The target is an SRPBCC family protein from leotiomyceta.

Target sequence: MVLEVISSVTEIVNVPIGEVWAVISSFGCERLWFPDMKSVDLKGYGIGSVRTYVFHEPGRIAWERLDYVDVENHVVRFAVFRNDLLTESVGTMKLKALDEGRTAFTWTAEVDLPEGLTKAQLQKELDPMFRGLIHAVAEAVKT

Starting minibinder sequence: NEPSLKTLYRVLYFYLFFGFSERLIREGFEELKDEFGFKSVEDFRRFLREQGPEVFREVREELR

Backbone model:
Amino acid sequence: MVLEVISSVTEIVNVPIGEVWAVISSFGCERLWFPDMKSVDLKGYGIGSVRTYVFHEPGRIAWERLDYVDVENHVVRFAVFRNDLLTESVGTMKLKALDEGRTAFTWTAEVDLPEGLTKAQLQKELDPMFRGLIHAVAEAVKT
Amino acid sequence: NEPSLKTLYRVLYFYLFFGFSERLIREGFEELKDEFGFKSVEDFRRFLREQGPEVFREVREELR
């Protein structure tokens, strides 16, 4: 297994960093901002805990293991895995305050690149997906 | 054929592992519908949902 950085997207959001952090560090509350999510079940606590996401799309389920949290530097790292298919990816969200009202939000995916797909193909789909998710977080703060 | 299998593989991968875009599903349907016999986008989405994991393994082996 060789993880490669396939996508790393940074968006500037007009939201103070503490408010963005409150959303992304509320593990188990992803239904508040993650599109199409029906439910989240959290097993365990802290590092090593696993979130099970069930989406409204029937049969779509994902597991995320929390691997790292750095409150001081605003970093969250998690492994995403699917049952029997063995392809694994690692997500990292990092925030940096630009000033009192603006945050640089970086979402990075490291993927074990599957045979038959190229980095460019994956990045083409992942980049807009991450920009959308960052905006979904920012919108959740505003409500 | 092999280009169609690569398209199916890509759509299956994204559907199963990362979430998906409606654009990717619709584009995949338009490219694949005649060869694989999908009648509508909804038919294709049902296929991805119900048969996706098994077909993904099969296509991955075929493309090796």

All structures and effects on binding here are computational predictions, not measurements.

## Variant 1

Could you tell me whether Y9P and F20A improve the starting binder's affinity?

Result: No, predicted affinity drops, so the start remains the reference. Binder Y9 had hydrogen-bonded to the target's E115 backbone, and F20 had rested against target R60. The variant cannot be placed reliably. Both rings are gone, and proline may also disturb the first helix.

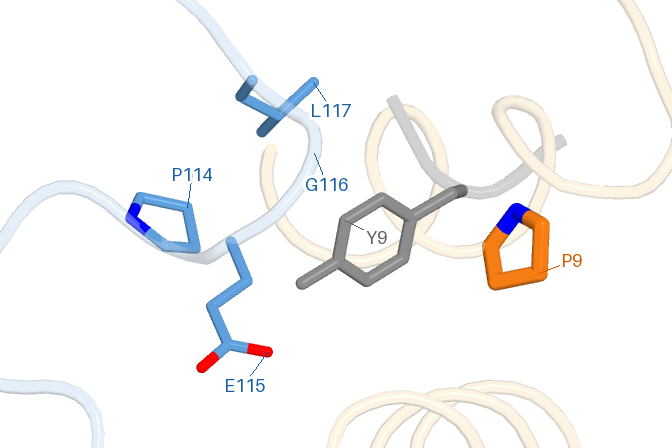
Y9P overlaid on the earlier pose, with the old side chain gray, the new one orange, and target P114, E115, G116 and L117 blue. These views use one predicted model apiece and draw its polar contacts as dashes; the text counts only contacts that most of the models share.

## Variant 2

Is this binder improved by F14S?

Result: It appears not; predicted binding hardly changes, and the reference stays. Binder F14 lies against target L122, E125 and L126, whereas serine only grazes the first two. New contacts elsewhere, including a hydrogen bond from the binder's L16 backbone to target N83, may compensate.

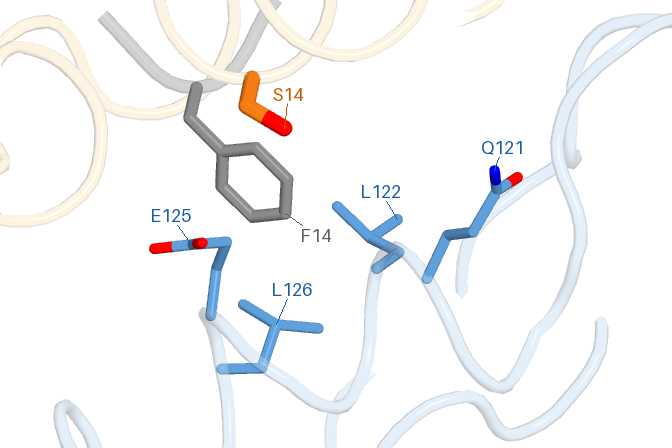
F14S beside target L122, E125 and L126.

## Variant 3

For P3R with R10I, in which direction does binding move?

Result: Upward: predicted binding improves, making this the reference. Binder position 3 has no lasting contact either way. R10 had leaned on target L117, while isoleucine brushes L117, Q121, L122 and E125, perhaps suiting the leucines better than a charge. The pose also shifts, and binder K6 gains a hydrogen bond to the target's G116 backbone. Neither change can be credited alone.

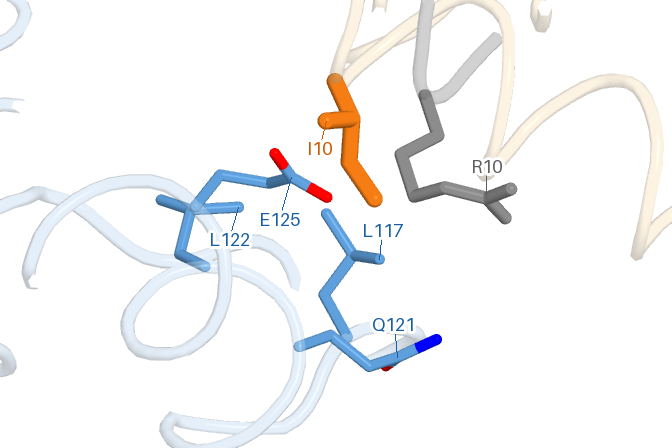
R10I beside target L117, Q121, L122 and E125.

## Variant 4

Is the interaction likely to be reinforced by Y13N, F20D and P53W?

Result: No, it is predicted to be severely undermined, and the changes are dropped. In the reference, binder Y13 hydrogen-bonds to target S89 and touches V111 and L122, while binder F20 and P53 meet target E57 and R82, respectively. No dependable pose emerges. Asparagine may cover the nonpolar patch poorly, and aspartate may repel E57.

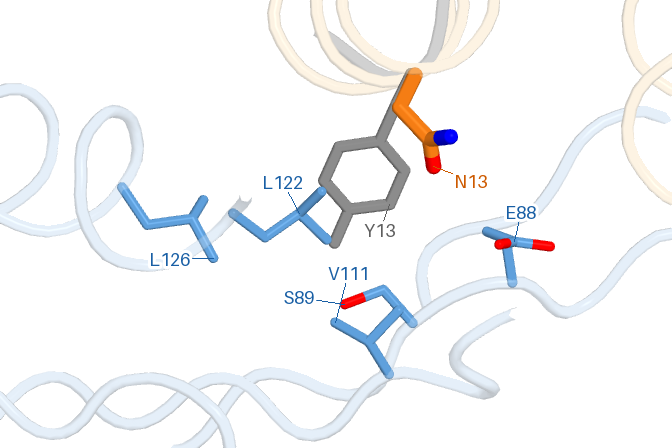
Y13N overlaid on the earlier pose near target S89, V111 and L122.

## Variant 5

How should the variant with Y9N, F17L and G19Q rank against the reference?

Result: Below it in predicted binding, so the reference stands. Binder Y9 had covered target P114, L117 and L122; binder F17 had met target V80, F81, R82 and E88; and binder G19 had skimmed target F55 and R60. The new placement is uncertain, but losing two aromatic rings plausibly costs packing.

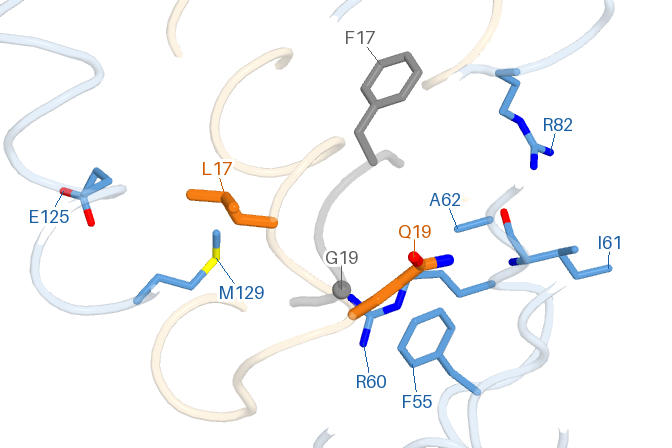
F17L and G19Q overlaid on the earlier pose near target F55, R60 and R82.

## Variant 6

What do Y9G, R49L and L63D do to binding?

Result: They greatly impair predicted binding and are discarded. Besides Y9's packing, they put at risk binder R49's contact with target P58 and G59, and binder L63's backbone hydrogen bond with target G116. No convincing arrangement is found. Glycine removes the ring and may loosen the helix.

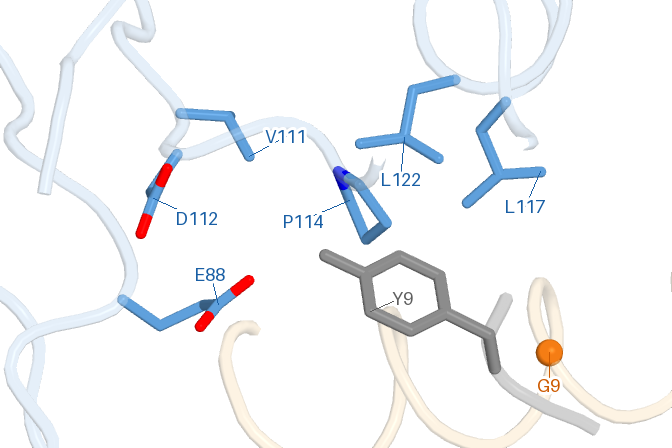
Y9G overlaid on the earlier pose near target P114, L117 and L122.

## Variant 7

Could you tell me whether Y13F, F14P and F44L improve affinity?

Result: No, predicted affinity is about steady, and the reference stays. Binder F13 loses the hydrogen bond to target S89 but nestles against S89, V111, L122 and L126. Binder P14 keeps target M129 while giving up E125 and L126, and position 44 has no persistent contact. As with F14S, the ring at 14 seems dispensable.

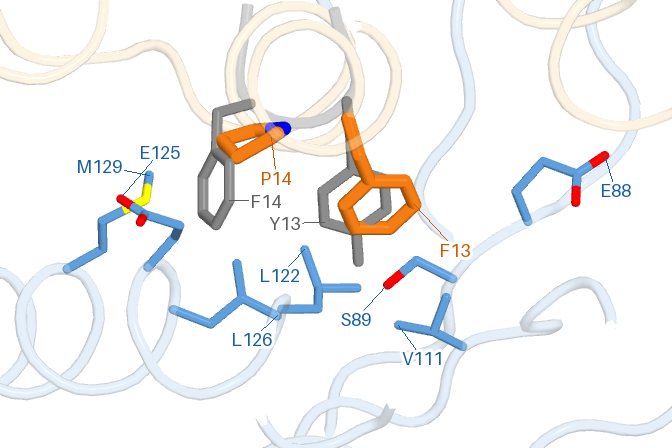
Y13F and F14P beside target S89, V111, L126 and M129.

## Variant 8

Is this binder improved by I10A, G19I and R60V?

Result: It appears not; predicted binding worsens sharply, and none is kept. Binder I10 and G19 had made only light contacts, but the binder's R60 had formed salt bridges with target E88 and D112. Valine cannot pair with those acids, a possible cause, though the variant yields no trustworthy pose.

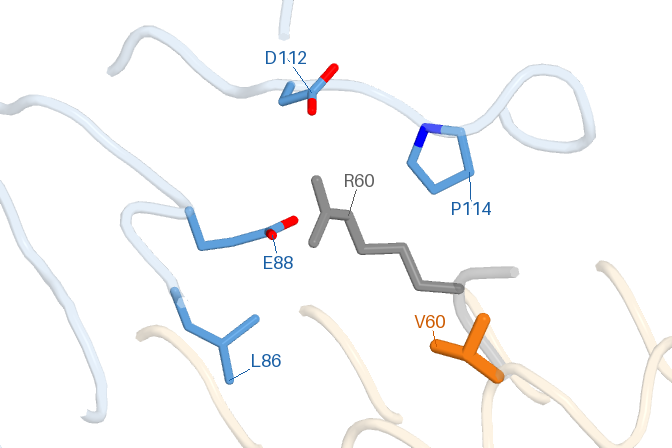
Binder R60V overlaid on the earlier pose near target E88 and D112.

## Variant 9

Which way does binding move with K6L, Y13N and Y15F?

Result: Downward: predicted binding deteriorates, and the reference holds. Binder K6 had contacted target G116 and L117, and binder Y15 had lain against target E57 and R60. The new contacts are unresolved. Both variants carrying Y13N fare poorly, suggesting that target V111 and L122 prefer a ring, although neither isolates it.

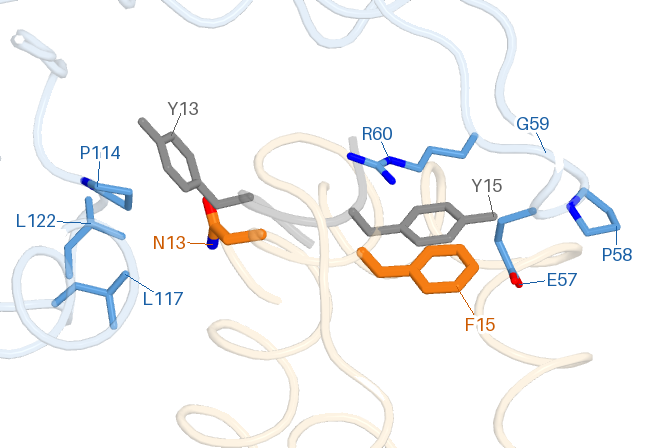
Y13N and Y15F with target E57, R60, L117 and L122.

## Variant 10

Is K6V likely to reinforce the interaction?

Result: Yes, it is predicted to, and this becomes the reference. Binder V6 gives up lysine's hydrogen bond to target G116 but stays against L117, while binder I10 and F14 add packing against target Q121 and L122, respectively. A compact nonpolar group may suit L117 better than a flexible, charged one.

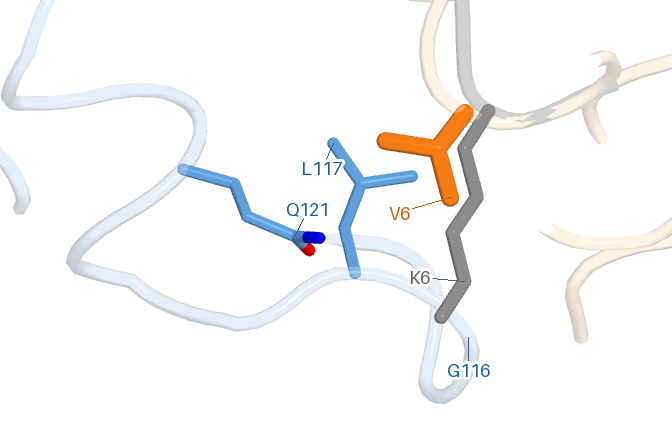
K6V beside target G116, L117 and Q121.

## Variant 11

Where should the variant with Y13F, F14M and G19P rank?

Result: Above the reference in predicted binding, so all three carry forward. Binder F13 keeps target V111 and L122 without bonding to S89, and binder M14 retains target E125, L126 and M129. Binder P19 trades glycine's backbone hydrogen bond to target R60 for contact with F34, M129 and L133. Proline may stiffen the loop while covering this hydrophobic patch, but its contribution is not isolated.

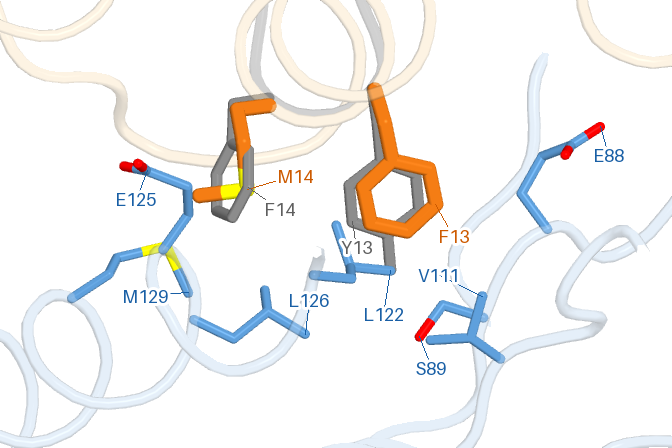
Y13F and F14M beside target V111, L122, L126 and M129.

## Variant 12

What do Y15W, F18Y and K39E do to binding?

Result: They strongly impair predicted binding, leaving the reference in place. Binder Y15 had hydrogen-bonded to target E57, binder F18 had sat among target L126, M129 and F130, and binder K39 had no stable contact. Without a reliable new pose, the contacts cannot identify the cause.

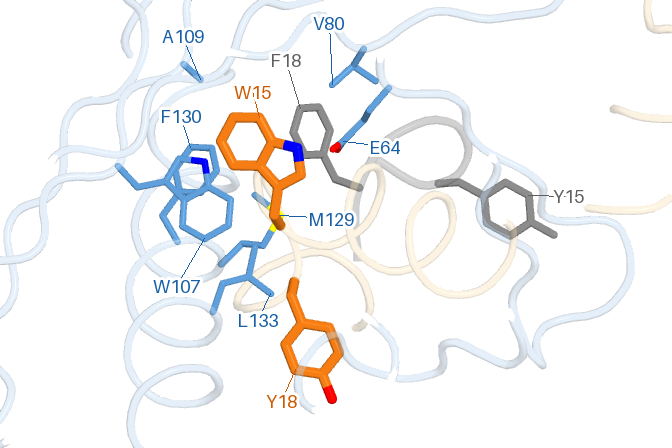
Y15W and F18Y overlaid on the earlier pose near target M129, F130 and L133.

## Variant 13

Could you tell me whether F20P improves affinity?

Result: No, predicted affinity is roughly steady, so the reference stays. Binder F20 rests on target E57 and R60, whereas proline only grazes R60. Other contacts shift in both directions, with binder L16 gaining target R82 and binder P19 losing target L133. The ring at 20 appears unnecessary here.

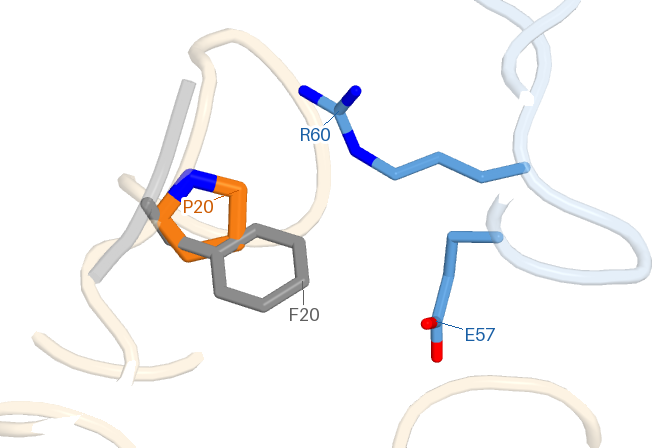
F20P beside target E57 and R60.

## Variant 14

Is this binder improved by I10W, F17N and F18L?

Result: It appears not; predicted binding is far worse, and the changes are dropped. Binder I10 had fitted against target L117, Q121, L122 and E125, while the binder's F17 and F18 rings covered patches around target V80 and F130. No credible pose remains. Tryptophan may crowd its site, while asparagine and leucine may underfill theirs.

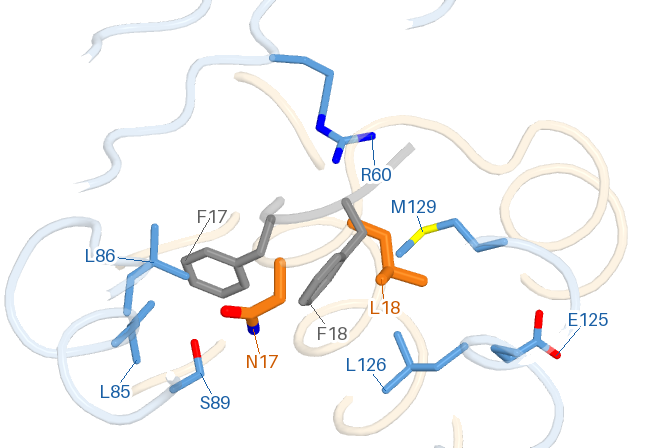
F17N and F18L with target R60, L85, L126 and M129.

## Variant 15

In which direction does F18Y alone move binding?

Result: Downward: predicted binding deteriorates, and the reference stands. Binder Y18 keeps the backbone hydrogen bond to target R60 and the packing against L126, M129 and F130, adding a hydrogen bond to S89. These contacts do not explain the decline, though burying a hydroxyl can cost more than its bond repays.

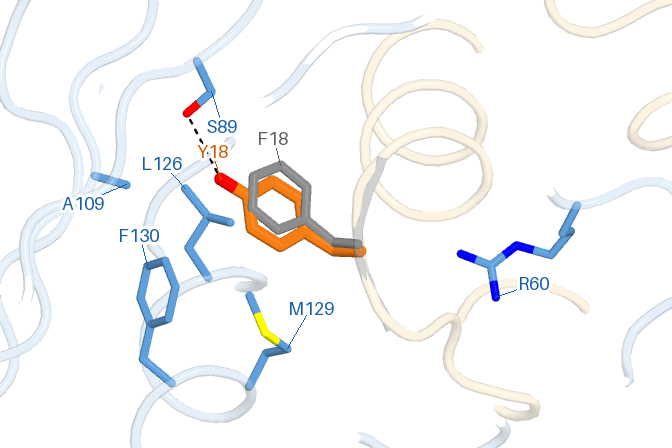
F18Y beside target R60, S89, L126, M129 and F130.

## Variant 16

Is the interaction likely to be reinforced by Y15W, F18Y and F20P?

Result: Yes, reinforcement is predicted, making this the reference. Binder W15 loses the hydrogen bond to target E57 but still lies against E57 and R60. Binder Y18 bonds to and packs against target S89, and binder P20 rests on target R60. Alone, F18Y is unfavorable and F20P neutral, while Y15W and F18Y fare very poorly alongside K39E, so the benefit seems to depend on the combination.

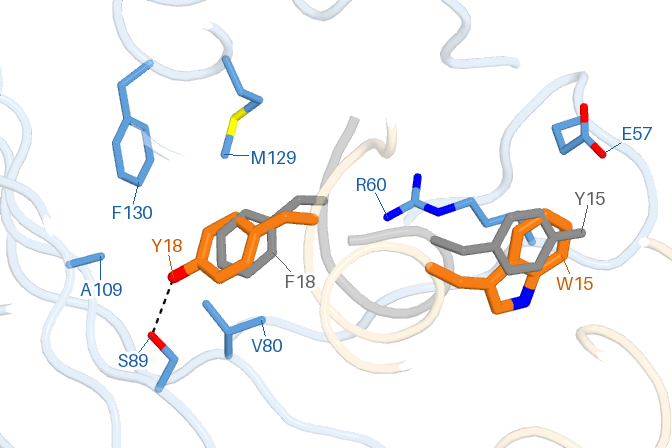
Y15W and F18Y beside target E57, R60, S89 and F130.

## What the predictions favor

Variant 16 is the best design overall, predicted to bind far better than the start. It carries P3R, K6V, R10I, Y13F, F14M, Y15W, F18Y, G19P and F20P.

Final sequence: NERSLVTLYIVLFMWLFYPPSERLIREGFEELKDEFGFKSVEDFRRFLREQGPEVFREVREELR

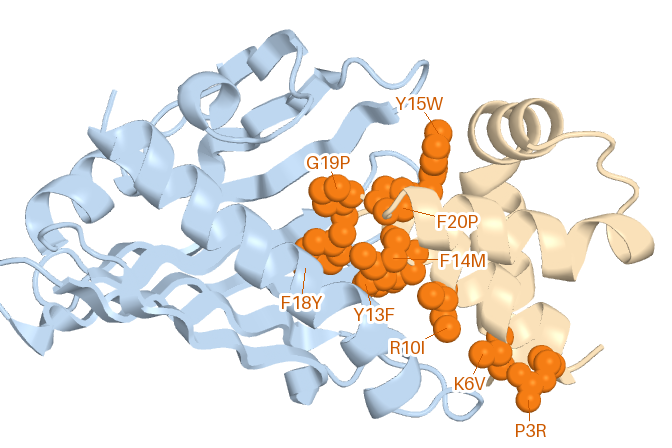
The final complex, with the target pale blue, the binder pale orange, and side chains that differ from the start as orange spheres.

The predictions favor a largely nonpolar face on the binder's first helix: aliphatic V6 and I10 and aromatic Y9 around target L117, a ring at 13 against target V111 and L122, and another at 15 against target E57 and R60. Position 14 is more tolerant. In the following loop, they favor rings at 17, near target V80 and R82, and at 18, among target L126, M129 and F130, with binder P19 beside target F34. Tyrosine at 18 is favored only together with W15 and P20.

Around this core, the modelled binder pairs R23 with target E125, R45 with E57, R60 with E88 and D112, and R64 with D112, while its L63 backbone bonds to target E115 and G116. The predictions disfavor combinations that remove the rings at binder 9, 13, 17 or 18, or the arginine at 60, and an extra hydrogen bond is no guarantee of better computed binding.